A histidine on one helix of the target, the high frequency lysogenization protein HflD homolog from Pseudomonadota, met both aromatic and acidic side chains of a 76-residue minibinder. The structures and binding changes described here were all computed, and none was checked by measurement.

Target sequence: MSQSLSDRCLALAGVFQSALLVREYAHNGRADSAERETLIRSLLITDPASTAEVYGGVEPLRRGLEGLIQRLGGGRGAAPEMETTRYAIALLHLAHKLQRRRDLMDILAEGITQAKHQAEYFSPAHENVIAALADLYQQTVSTLTPRIMVQGEAAVLGNPDNQNWIRALLLAGIRSAVLWEQSGGRRWQLLVRRKALLQAARSLLETTGTAV

Starting binder: MAARLRSMSLRERLRVLYYAFRDVLWGDDVDDGIDEDDREYIMLDAAIYLEFHGNLETVVRYRDALRRQGLPKVYF

The binder laid its third helix across that histidine, target His93, and its tail paired with the target strand around Val150.

With G27R in place, the binder was predicted to underperform the starting design. The loop glycine had grazed target Met149, whereas the arginine found no lasting partner. Next door, binder Trp26 lost target Ala90, Leu94 and Arg147, so the glycine may have helped seat that ring.

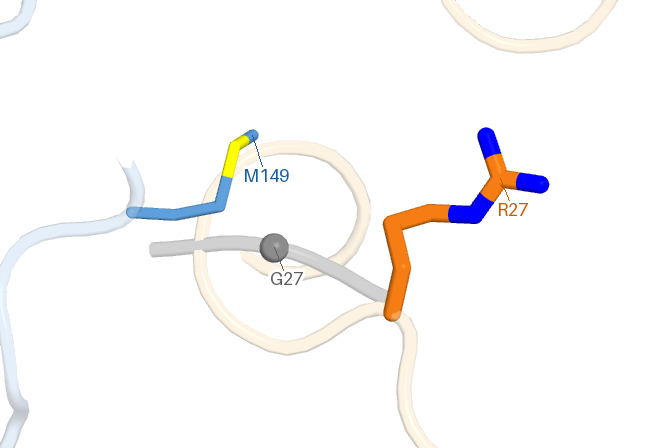
G27R near target Met149, with the old residue in gray, the new one in orange and the target's residues in blue. Only one of the repeated predictions is pictured each time, with dashes for its possible hydrogen bonds; only those that persist from model to model count as bonds in the text.

With F76S, the predicted affinity fell. The binder's terminal phenylalanine had nestled among target Tyr137, Val150, Gln163, Ile166, Arg167 and Leu170. Serine kept the backbone pairing with target Ile148 and added hydrogen bonds, but these apparently could not repay the emptying of a largely hydrophobic pocket.

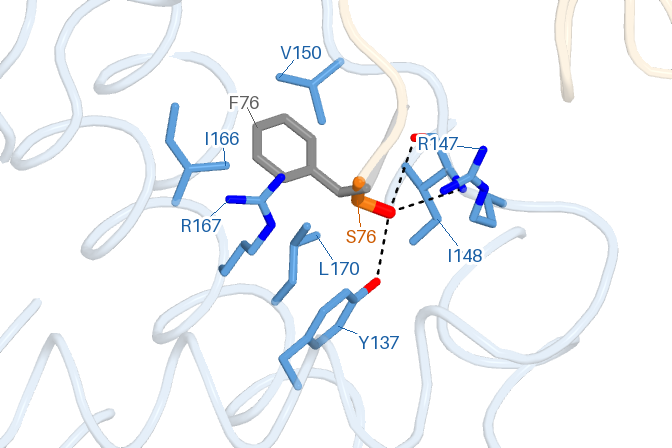
F76S among target Tyr137, Ile148, Val150, Ile166, Arg167 and Leu170.

Y62L produced weaker modelled binding. Leucine, on the binder's fourth helix, still lay against target Ala79 and Met82, but could not reproduce the tyrosine's hydrogen bond to the backbone of target Glu83. Packing alone seemed insufficient here.

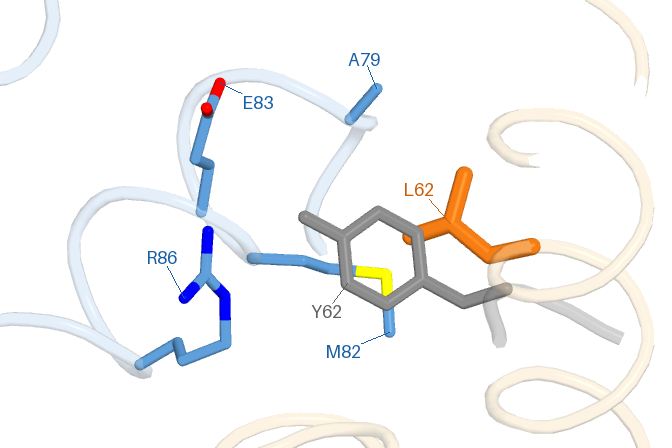
Y62L with target Ala79, Met82, Glu83 and Arg86.

Once the binder acquired I48S+K73Q, the complex was expected to be less stable. Binder Ile48 had rested against target Ile89, Arg187, Leu190 and Leu191, which serine scarcely reached. In the binder's strand, Gln73 kept target Met149 but lost Gln151. Lost hydrophobic burial was a plausible cause, though neither mutation was tried alone.

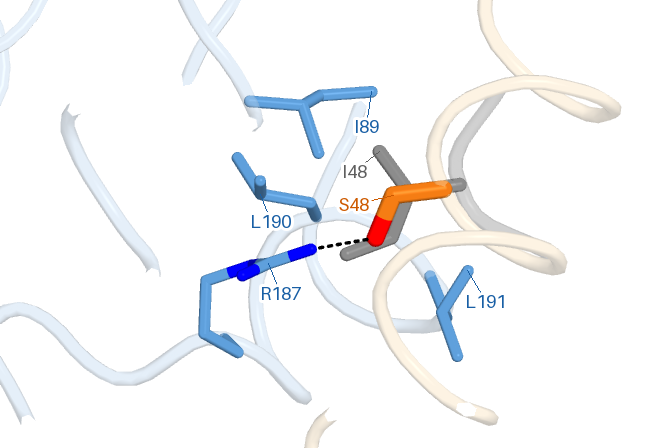
I48S facing target Ile89, Arg187, Leu190 and Leu191.

For Y62E+Y75M, computed binding worsened. Binder Glu62 gained a salt bridge to target Arg86 but gave up Ala79 and the Glu83 backbone bond, while binder Met75 kept the tyrosine's partners, target Arg147 and Met149. Binder Phe52 and His53 also lost hydrogen bonds to target Arg71. The new charge pair apparently did not cover the combined cost.

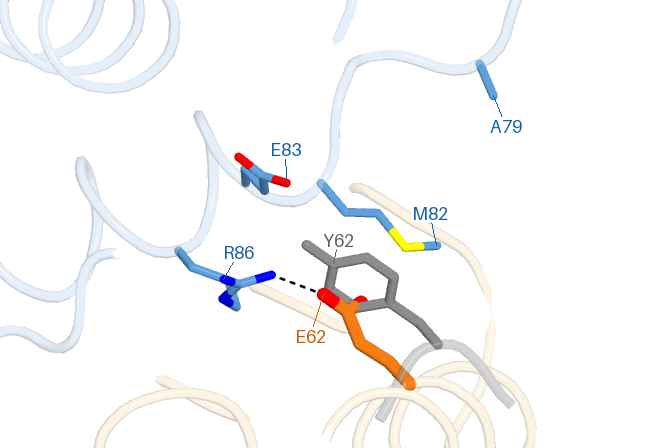
Y62E beside target Ala79, Met82, Glu83 and Arg86.

With A47F in place, the binder was predicted to outbind the starting design, and this became the running best. Both side chains reached from the third helix to target Leu191, but the ring presumably covered more of that greasy surface. Elsewhere, binder Leu25 gained target Ile89 and Ala90, while binder Ile48 let go of Ile89.

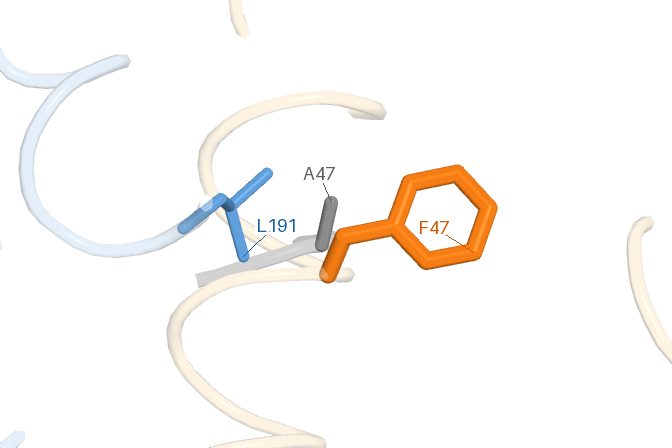
A47F against target Leu191.

With T58I added to the A47F design, the computed affinity stayed about where it was. Isoleucine kept the threonine's contact with target Met82 and also reached target Arg76. The extra contact brought no evident benefit, and the mutation was left behind.

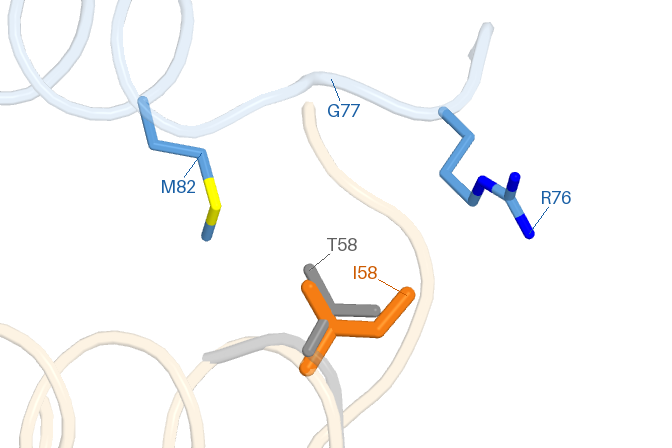
T58I near target Arg76, Gly77 and Met82.

L44W+F76W gave weaker predicted binding than the running best. Binder Trp44 still touched target Trp188 and Leu191, and binder Trp76 retained the phenylalanine's pocket contacts and backbone bonds. Binder Leu71 lost its backbone bond to target Gln151, but the contacts explained little, and either larger ring might have fitted awkwardly.

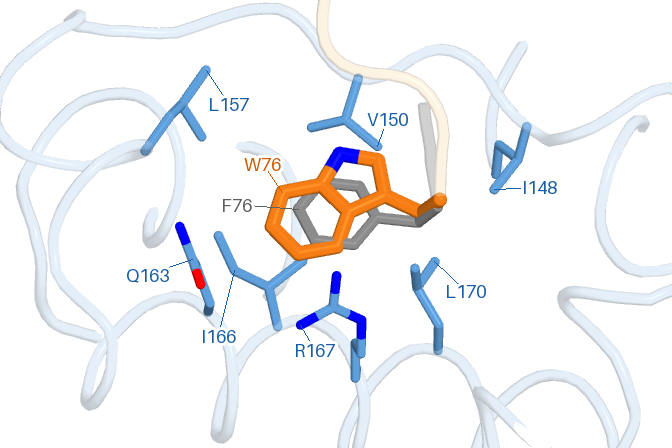
F76W among target Ile148, Val150, Gln163, Ile166, Arg167 and Leu170.

When the binder took on L66P, the modelled complex was less stable. The leucine had only brushed target Arg86 and Gln151, and proline made no persistent contact. Lacking an amide hydrogen, proline probably disturbed the fourth helix, where binder Tyr62 lost its bond to the target Glu83 backbone.

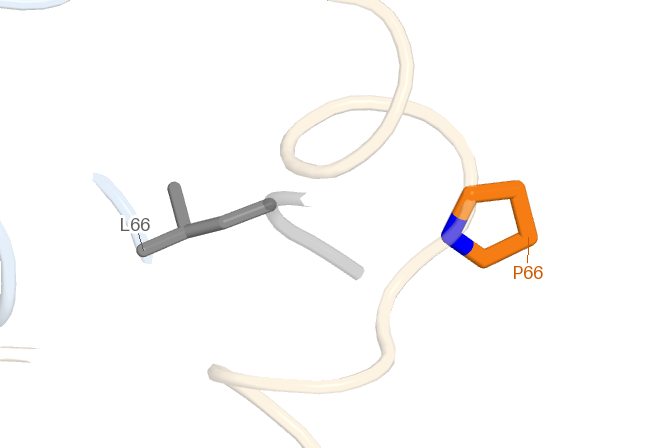
L66P, with the old binder laid onto the new pose and no target residue close enough to draw.

In the case of Y41E+E51M, predicted binding worsened sharply. Binder Tyr41 had leaned on target His93, His96 and Arg187 and hydrogen-bonded to His96; glutamate hardly reached them. Binder Met51 preserved the contacts with target Leu191 and Arg194, but binder Asp35 and Asp37 lost their salt bridges to target Lys97 and Arg100. Suspicion fell on the missing ring, although the pair could not be separated.

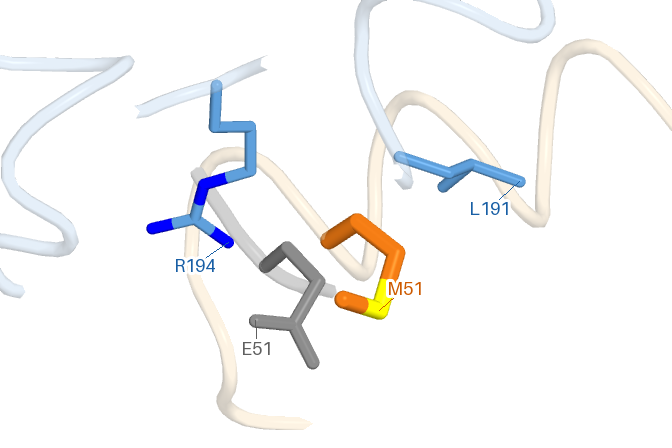
E51M beside target Leu191 and Arg194.

Carrying Y41H, the binder was predicted to fall short of the running best. The histidine hydrogen-bonded to target Arg187 but abandoned His93 and His96, and binder Asp35 again lost target Lys97. Both replacements at this position suggested that tyrosine's reach across the target histidines mattered.

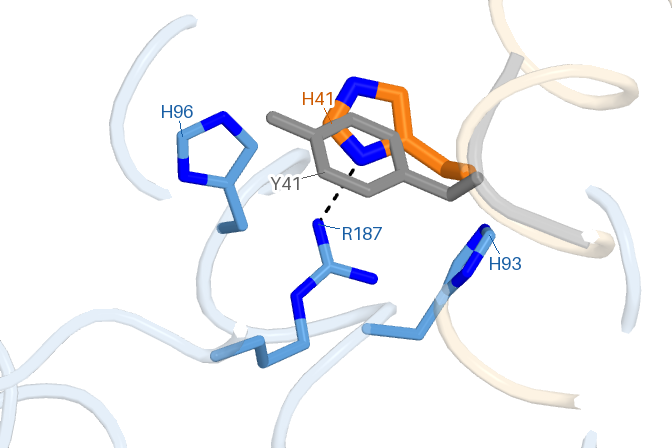
Y41H with target His93, His96 and Arg187.

With D37E, the predicted affinity rose, and the mutation joined A47F in the running best. Either acid, early in the third helix, formed a salt bridge with target Arg100. No new contact explained the gain, though glutamate's extra methylene may have allowed a more comfortable geometry.

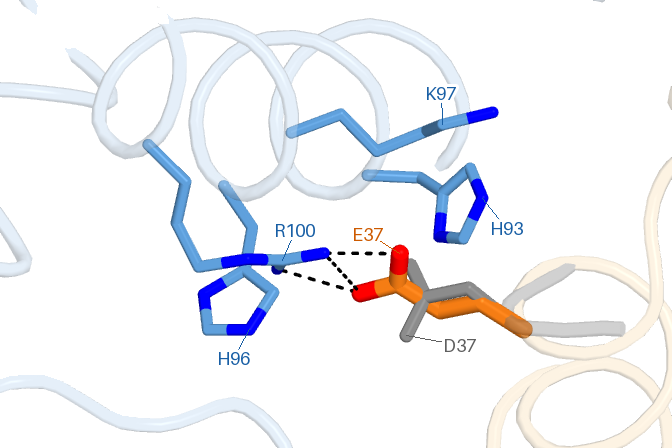
D37E near target His93, His96, Lys97 and Arg100.

W26F left computed binding essentially unaltered and was not kept. The tryptophan, on the second helix, had spanned target Ala90, His93, Leu94, Pro146, Arg147 and Ile148, of which phenylalanine retained only Pro146. New hydrogen bonds from binder Gly33 and Asp38 to target Thr145 may have compensated.

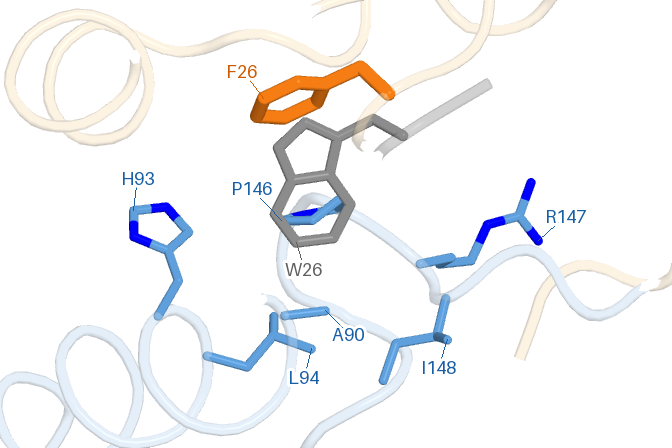
W26F among target Ala90, His93, Leu94, Pro146, Arg147 and Ile148.

Given L71D, the complex was expected to be about as stable as before, and the leucine stayed. Its backbone had hydrogen-bonded to target Gln151, whereas aspartate merely skimmed Gln151 and Gly152. This binder loop position seemed to have little need of a hydrophobic side chain.

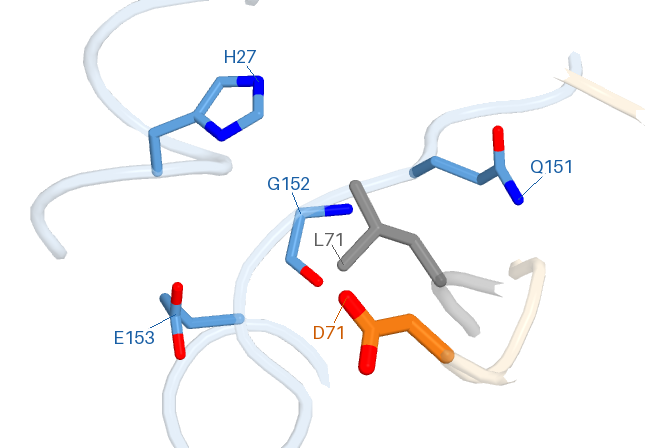
L71D near target His27, Gln151, Gly152 and Glu153.

For Y49F+E51K, modelled binding improved, and both mutations entered the running best. Binder Phe49 stayed on target Met82 and Thr85, shedding the tyrosine's bond to the Met82 backbone and its contacts with Arg86 and Ile89. Binder Lys51 still lay along target Leu191 and Arg194 but lost the backbone bond to the latter, while binder His53 gained a bond to the target Arg76 backbone. These changes, mostly losses, did not readily explain the gain, and neither mutation could be credited alone.

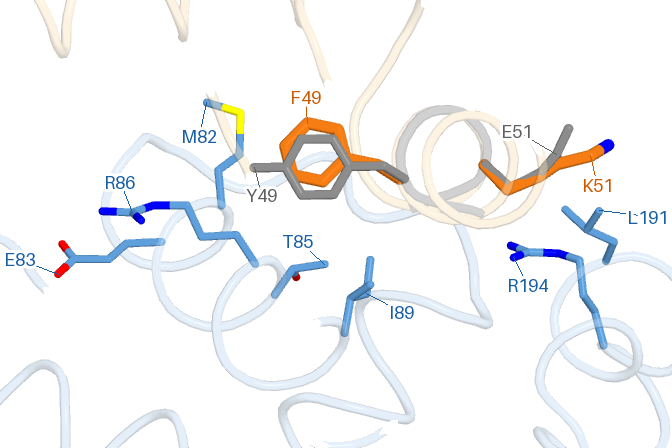
Y49F+E51K with target Met82, Thr85, Arg86, Ile89, Leu191 and Arg194.

With D38F+Y62K in place, the binder was predicted to fall far below the running best. Binder Phe38, on the third helix, touched target His93 and Pro146 but gave up the aspartate's hydrogen bond to His93 and salt bridge to Lys97. Binder Lys62 kept target Met82, traded the tyrosine's bonds to Arg86 and the Glu83 backbone for one to the Gly77 backbone, and brought its positive charge close to target Arg71. The lost polar bonds and the charge repulsion may both have contributed.

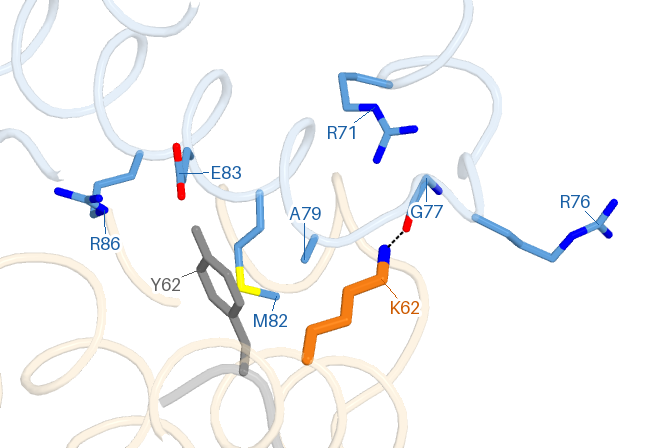
Y62K near target Arg71, Gly77, Met82, Glu83 and Arg86.

The best design overall carried D37E+A47F+Y49F+E51K and was predicted to bind far better than the start, with a confidently modelled interface.

Final binder: MAARLRSMSLRERLRVLYYAFRDVLWGDDVDDGIDEEDREYIMLDAFIFLKFHGNLETVVRYRDALRRQGLPKVYF

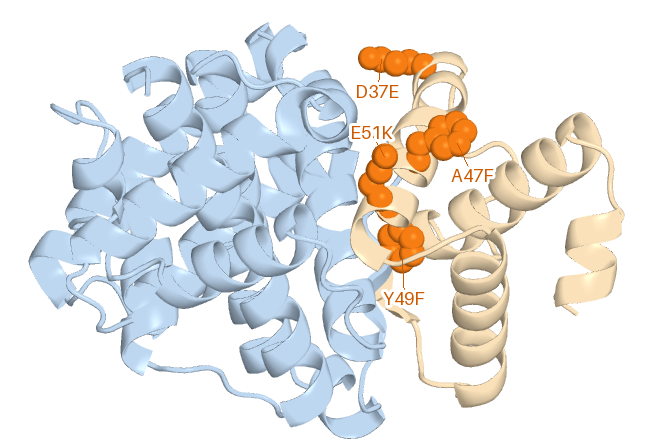
The whole final complex, with the target pale blue, the binder pale orange and the side chains that differ from the start as orange spheres.

Taken together, the predictions favored a binder whose third helix offered hydrophobic side chains, Phe47 and probably Ile48, to the target patch around Leu191. They preferred binder Tyr41 across target His93 and His96, and glutamate over aspartate at binder position 37, opposite target Arg100. Binder Phe49 and Lys51 were favored as a pair. Beyond that helix, the preferred anchors were binder Tyr62, bonded to the target Glu83 backbone, and a paired strand leading to binder Phe76 in the pocket by target Ile166 and Leu170.

Binder positions 26, 58 and 71 tolerated the replacements tried. The predictions argued against arginine in place of binder Gly27, proline in the fourth helix, and exchanging the aromatic anchors at 41, 62 and 76 for smaller side chains, even ones that brought new polar contacts.